# Designing a minibinder against the chaperone SpaK

The target was the type III secretion system chaperone SpaK.

Target sequence: MQYIDIATLVKDALLSGGCAADMIGDLDSHSTIALDFNWSPTIYVGRRDDDIWLWSRLCEYHENSVDLHAASLLKEMMKKLSWVRNDHLCFNEDQGYLELRGLVALSALEDGEKFREALEGFLERADTFRALLK

Starting binder sequence: MEEKELKKALKEFLKEAEELLKKEGEEPLIKLKFKKGDRYFQAAMKGGQAIIIELPPKKEDSVQRIKILPGEKITPEELKEDIEKFFGIKIEEN

Folding the sequences together gives this model.
């Protein structure tokens, strides 16, 4: 597997989604990229060593809310996702926020269309989990 | 770009975008570059899609933000509203 360039990966995903190349310009391959949306959680794309991670802050972390919705959260987390390595996303707590995180499967890094599908899938999962916690 | 200059630039952008979209029936590429503080941005629209990209940051361990604007056909007015939201500003209508 060659070195994964986040900037190229994100640019190719945007092109696959219909953005023209001249709309995008140059992206910085050394920064985490944050994809912001009007109604959905921001998706962060980051590289750690040779791995590509996706993550979102779903909401402020409140133990009582997690406890109240624990069964629903677990059942949704049990769903297998082909674009995630080892099939499953995970939860994390960081700086007072509940995060959804996923290690992107190597197959989803093969081209821009597959990575776009992984991003769309992650967005759908983030929306679903955030809605369960409301 | 100071807030006053940004507001002026956005008003001029809206005028140009609306004229181009009415006039051509094509899908012209329309761009606006602007800054807030030390952060530089480009908004672009083409073919009913629009995006706001933060230009490469100067600081180490930075986050580069890209705003994905929804919809199959975005109007210049909708792009203006999204830019206002993105920057936390409100452009006066006069």

Every structure and outcome described here came from a model's prediction, not from an experiment.

Round 1. Scoring K31L, I51Y, I53V and S62Q together suggested much poorer binding than the starting design, which was the first parent sequence. On the parent's strands, Lys31 hydrogen-bonded to the backbone of target Asp22, while Ile51 and Ile53 rested against target Met23 and Ile24. Binder Ser62, in a loop, made backbone hydrogen bonds with target Ser31 and Thr32. The variant could not be placed reliably on SpaK, and no single swap could be blamed.

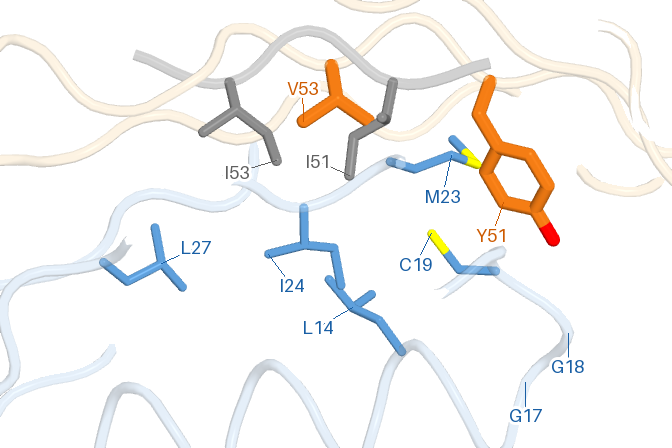
Swaps I51Y and I53V near target Met23 and Ile24, with old side chains in gray, new ones in orange and target residues in blue. Each close-up shows one of several predicted models, with close polar atoms joined by dashes; the text goes by what most predictions agree on, which may be fewer bonds.

Round 2. The Q64N, R65L and I68N variant was built from the parent sequence and was predicted to be a far weaker binder. All three positions lay on the binder's fourth strand, which paired backbone to backbone with target Thr32, Ala34 and Asp36. No dependable pose emerged. Losing binder Arg65's salt bridge to target Asp36 and putting a polar asparagine beside target Phe37 were both plausible costs.

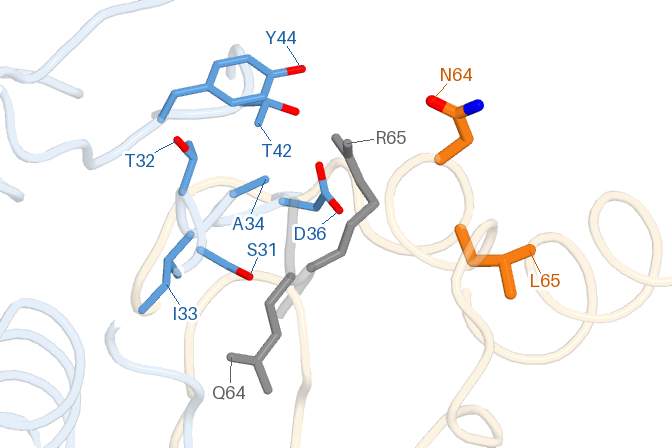
Swaps Q64N and R65L, laid onto the parent's pose, near target Thr32, Ala34 and Asp36.

Round 3. If the binder took on L29Q, K46E, Q64K and D82E, its engagement with the target was expected to be severely impaired. Lys46, on the binder's second strand, had formed a salt bridge with target Asp22, so a glutamate there may have turned attraction into repulsion. The variant's placement was too uncertain to confirm this, and the parent stayed.

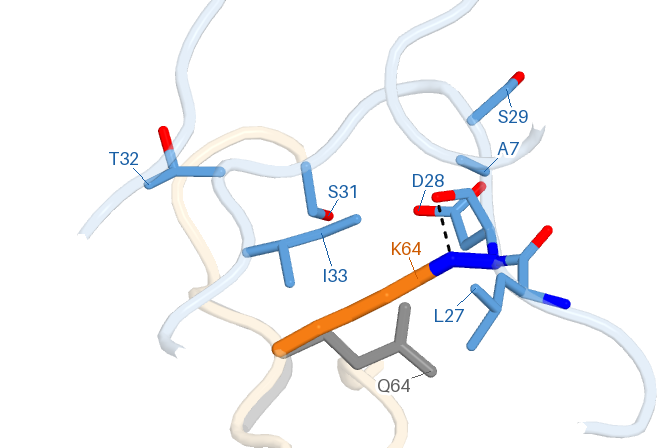
Swap Q64K near target Leu27, Asp28 and Thr32.

Round 4. For the P28T variant, the interface was predicted to bind better, and it became the parent sequence. Neither proline nor threonine at this binder loop position made a lasting contact with SpaK, so the contacts did not explain the gain. Proline restricts the backbone, and removing it may have let the loop settle differently.

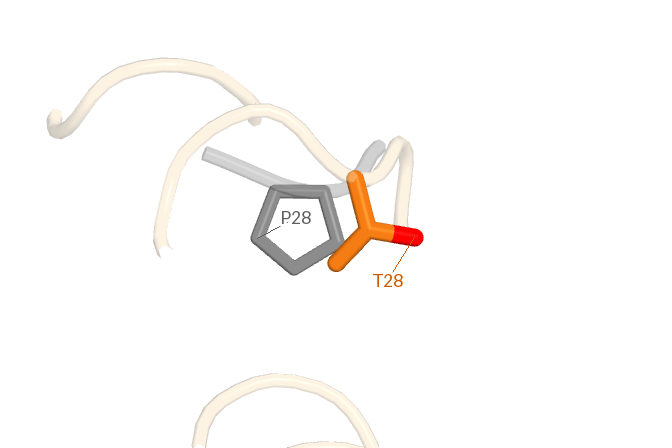
Swap P28T, with no target residue close enough to be drawn.

Round 5. Scoring I66R suggested much poorer binding. In the middle of the binder's fourth strand, Ile66 had nestled among target Leu27, Ile33 and Leu35 while its backbone paired with target Ala34 and Asp36. With arginine, the model found no convincing arrangement. Burying a long, charged side chain among hydrophobic ones is costly, which was the likely cause.

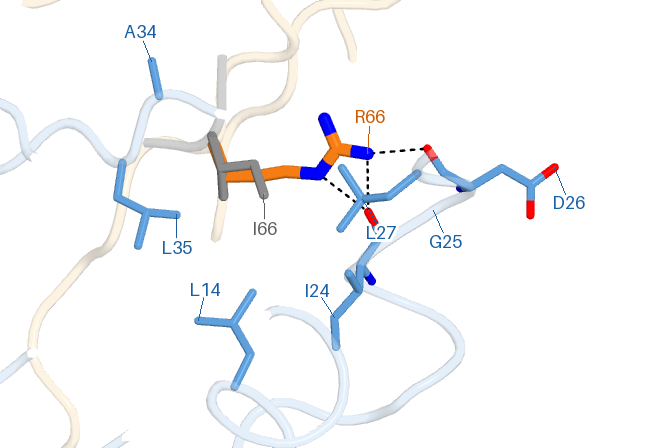
Swap I66R near target Leu27, Ala34 and Leu35.

Round 6. The L29K variant, made from the same parent, was computed to be by far the weaker binder. Leu29, in a binder loop, had lain against target Asp22 and Met23. A lysine might seem a natural partner for that aspartate, but the complex could no longer be modelled with confidence. Nonpolar contact with the methionine may have mattered more than a possible charge pair.

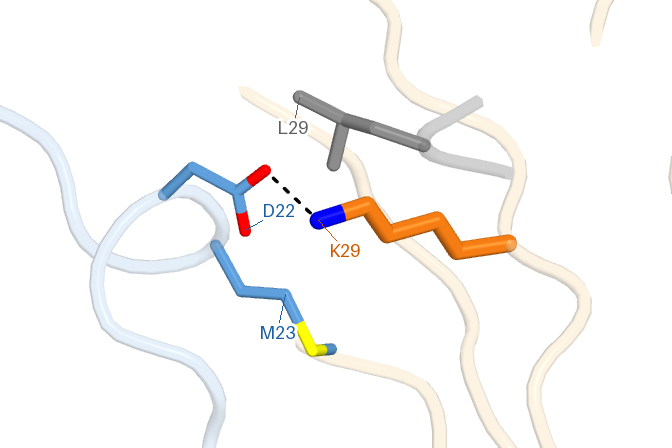
Swap L29K beside target Asp22 and Met23.

Round 7. With K31E, M45R, I51T and I68V, the binder's predicted engagement was greatly impaired. Binder Val68 kept the contact with target Phe37, but Thr51 only grazed target Leu14, where isoleucine had met both Leu14 and Met23. The pose shifted, and binder Lys46 lost its salt bridge to target Asp22. A less hydrophobic face and an extra negative charge near that aspartate could both have contributed.

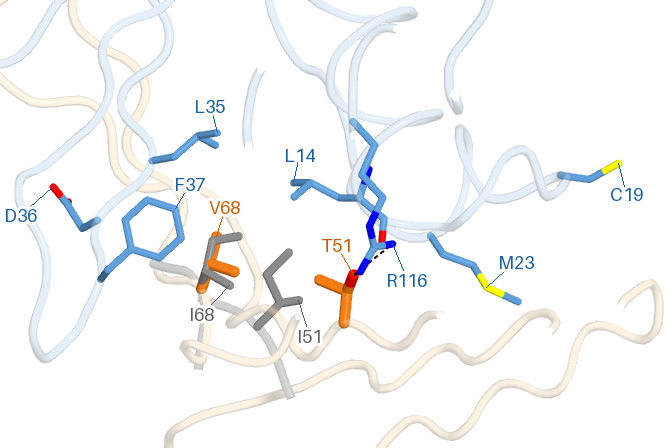
Swaps I68V and I51T near target Leu14, Met23 and Phe37.

Round 8. For the Q49Y, P56K and K67S variant, the modelled interface bound much worse. Binder Gln49 had touched target Gly18 and hydrogen-bonded to the backbone of target Cys19; tyrosine did neither. Binder Lys67 had stretched along target Asp36, Phe37 and Asn38, whereas the short serine scarcely reached Asp36. Binder Lys56 also met target Asp26 more loosely than proline had, so every swap gave something up.

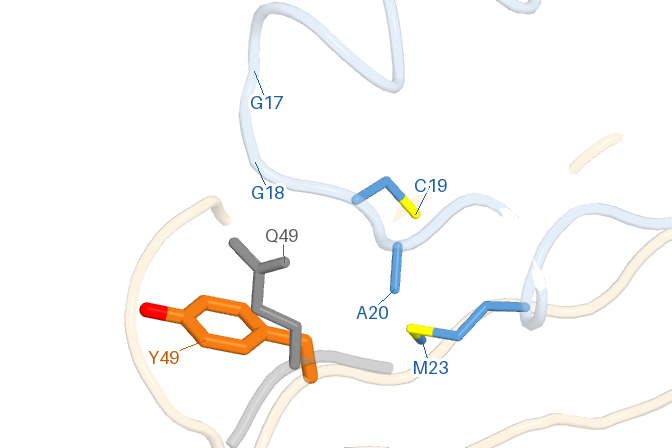
Swap Q49Y near target Gly18, Cys19 and Met23.

Round 9. Scoring L29M, Q49H and P57E pointed to far poorer binding. The variant had no trustworthy pose, leaving the cause unresolved. The swaps replaced the binder leucine beside target Met23 and the glutamine bonded to target Cys19. They also put a glutamate in a binder loop near target Asp28, where like charges might have repelled.

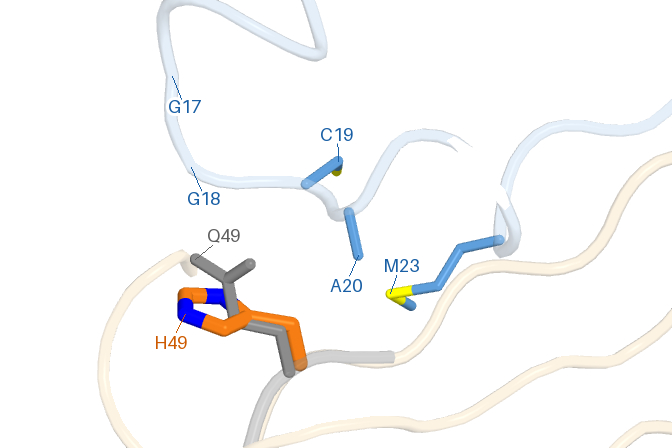
Swap Q49H near target Gly18, Cys19 and Ala20.

Round 10. The K31V, Q64L and R65H variant was built from the parent sequence and was a much weaker binder in the prediction. Binder Leu64 preserved the strand pairing, but its side chain could not reproduce glutamine's hydrogen bonds to the backbone of target Asp26 and Asp28. Binder His65 still touched target Ala34 but lacked the salt bridge to Asp36. Backbone pairing alone appeared insufficient.

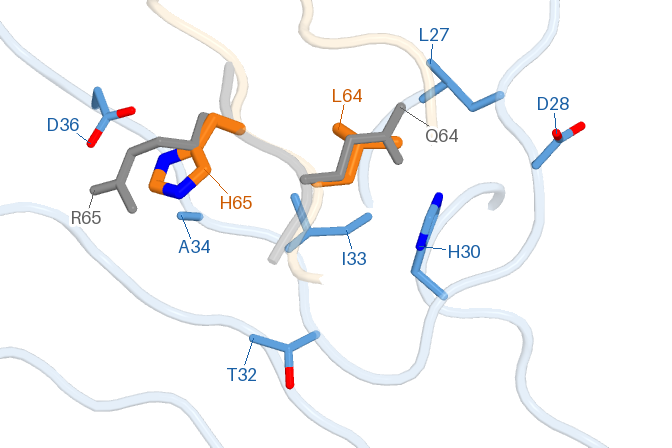
Swaps Q64L and R65H near target Asp28, Ala34 and Asp36.

Round 11. If the binder took on I53A, its engagement was expected to be impaired. Ile53, on the binder's third strand, had reached target Ile24, while alanine made no steady contact. Binder Ile66 also lost touch with target Ile33. New hydrogen bonds appeared elsewhere, but they seemingly did not repay the loss of hydrophobic bulk.

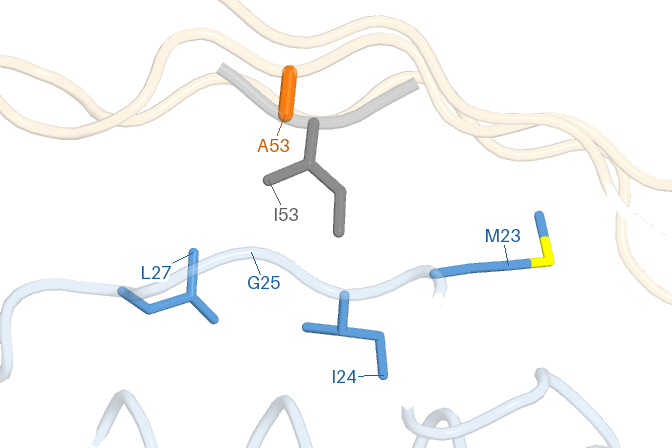
Swap I53A near target Ile24, Gly25 and Leu27.

Round 12. For the L29Y, K46N and I68M variant, the interface was predicted to bind worse. Binder Tyr29 kept leucine's contacts and added a hydrogen bond to target Asp22, and binder Met68 reached target Leu14 as well as Phe37. However, binder Asn46 traded the salt bridge with target Asp22 for a hydrogen bond to the backbone of target Gly18. That trade may have outweighed the gains, though it was not tested alone.

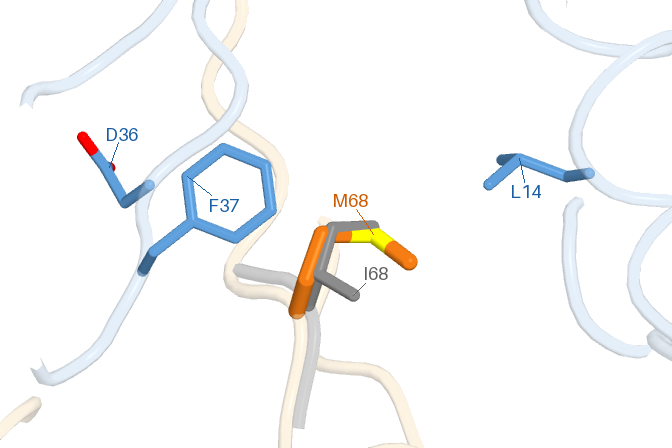
Swap I68M near target Leu14, Asp36 and Phe37.

Round 13. Scoring R65T suggested much poorer binding. The binder's arginine had lain over target Ala34 and formed a salt bridge with target Asp36; threonine only brushed both. Binder Lys67 took up the salt bridge but slipped away from target Phe37 and Asn38. This single swap supported the inference, also consistent with rounds 2 and 10, that a long, positive side chain suited this position.

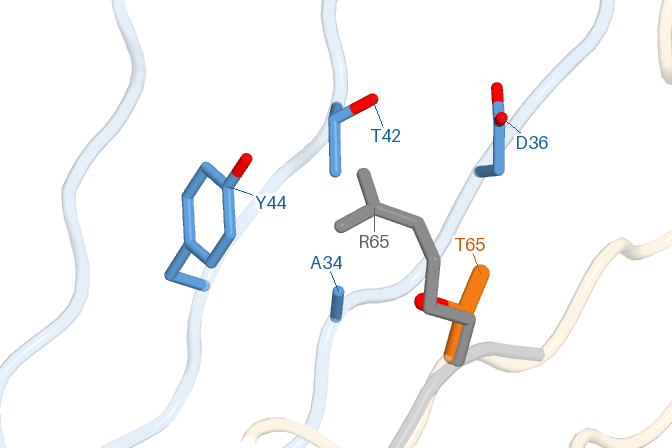
Swap R65T near target Ala34, Asp36 and Tyr44.

Round 14. The I53L variant, derived from the same parent, was computed to be the weaker binder. Leucine touched target Gly25 in place of Ile24, and binder Val63 lost contact with target Ala34. Leucine and isoleucine match in size but branch differently, so shape seemed to matter here along with bulk.

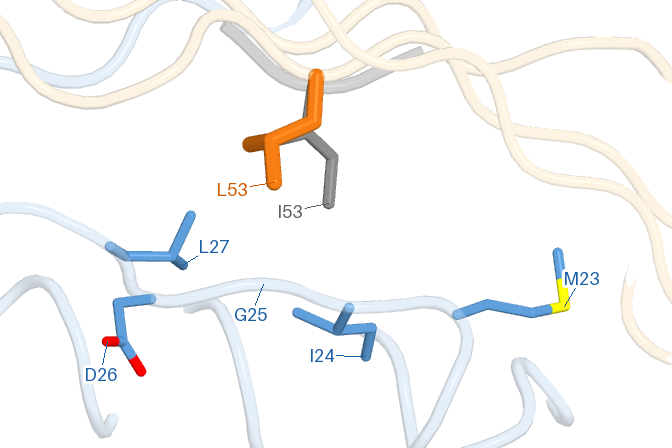
Swap I53L near target Ile24 and Gly25.

Round 15. With A50F, the binder's engagement was predicted to suffer. At this third-strand position, alanine and phenylalanine alike only skimmed target Met23, so the ring bought no new packing. Binder Lys67 drew away from target Phe37 and Asn38, but the contacts did not show how the swap caused that.

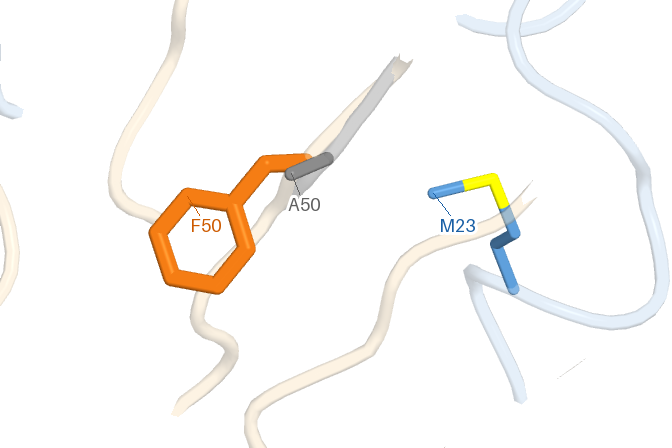
Swap A50F beside target Met23.

Round 16. For the L55N, K58E, S62A and D82E variant, the modelled interface bound better, and all four swaps joined P28T in the parent sequence. On the binder's third strand, Asn55 hydrogen-bonded to the backbone of target Asp26, where leucine had made no stable contact. Binder Lys33 gained a salt bridge and Tyr40 a hydrogen bond to that same aspartate. The other new side chains touched SpaK lightly or not at all. Closer engagement of this target loop was a plausible explanation, although no swap was isolated.

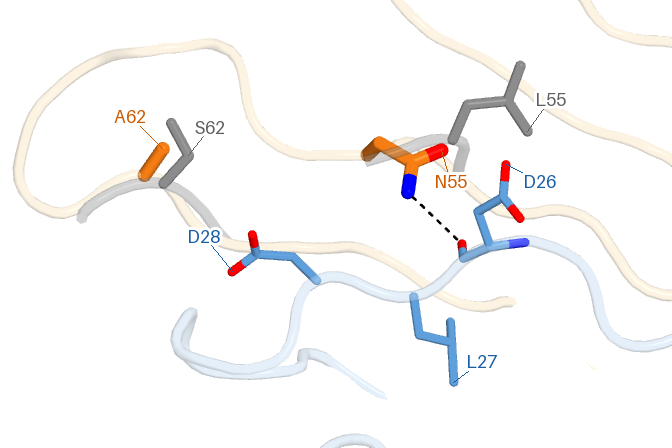
Swaps S62A and L55N near target Asp26, Leu27 and Asp28.

Round 17. Scoring P70W suggested better binding, and the swap was carried forward. In the loop after the binder's fourth strand, proline had touched only target Asn38. Tryptophan reached target Gly18 and Cys19, while its backbone hydrogen-bonded to Asn38. Binder Lys67 gained a hydrogen bond to that asparagine's backbone, and binder Glu78 met target Trp39. The broad ring probably helped by covering surface beyond proline's reach.

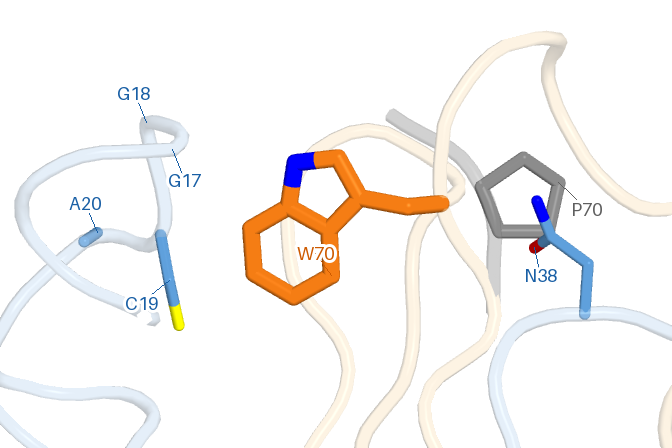
Swap P70W near target Gly18, Cys19 and Asn38.

Round 18. The I52F, N55V and L69F variant was built from that new parent, was predicted to be the stronger binder, and was kept. Phe69, on the binder's fourth strand, retained leucine's contact with target Asn38 and added Trp39. Binder Val55 exchanged the hydrogen bond to target Asp26 for nonpolar contact with Leu27, so that bond was apparently dispensable. Binder position 52 stayed out of the interface. Added aromatic and hydrophobic packing may have explained the gain, but the credit could not be divided.

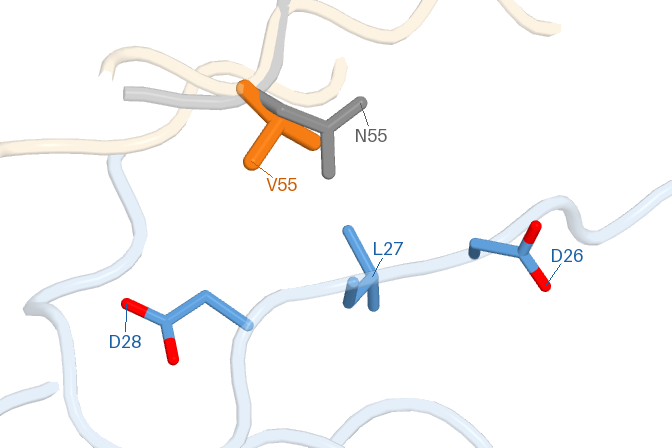
Swap N55V near target Asp26, Leu27 and Asp28.

The best design was the round 18 variant, carrying P28T, I52F, L55V, K58E, S62A, L69F, P70W and D82E relative to the start. It was predicted to bind far better than the starting design, and its interface was modelled with confidence.

Final binder sequence: MEEKELKKALKEFLKEAEELLKKEGEETLIKLKFKKGDRYFQAAMKGGQAIFIEVPPEKEDAVQRIKIFWGEKITPEELKEEIEKFFGIKIEEN

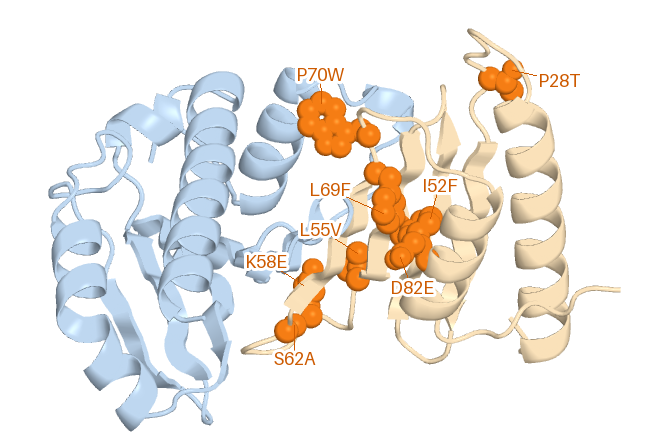
The whole final complex, with the target in pale blue, the binder in pale orange and side chains that differ from the start as orange spheres.

The predictions favored a binder whose fourth strand paired with SpaK from Thr32 to Asn38 and carried side chains matched to their neighbors. Binder position 66 called for a hydrophobic residue among target Leu27, Ile33 and Leu35. Arginine was preferred at binder position 65, near target Asp36, although its salt bridge was not among the final contacts. Binder Gln64, Lys67 and Ile68 also seemed worth keeping, on the weaker evidence of combined swaps.

Beside that strand, the predictions favored nonpolar binder residues, Leu29, Ile51 and Ile53, against the target stretch from Met23 to Leu27, with binder Lys46 answering the charge of target Asp22. Gains came with threonine at binder position 28 and tryptophan at 70, and with combinations that included asparagine or valine at 55 and phenylalanine at 69. The predictions disfavored positive charge at binder positions 29 and 66, a smaller or differently branched side chain at 53, a bulky ring at 50, and swaps that removed the positive charge at 46 or 65.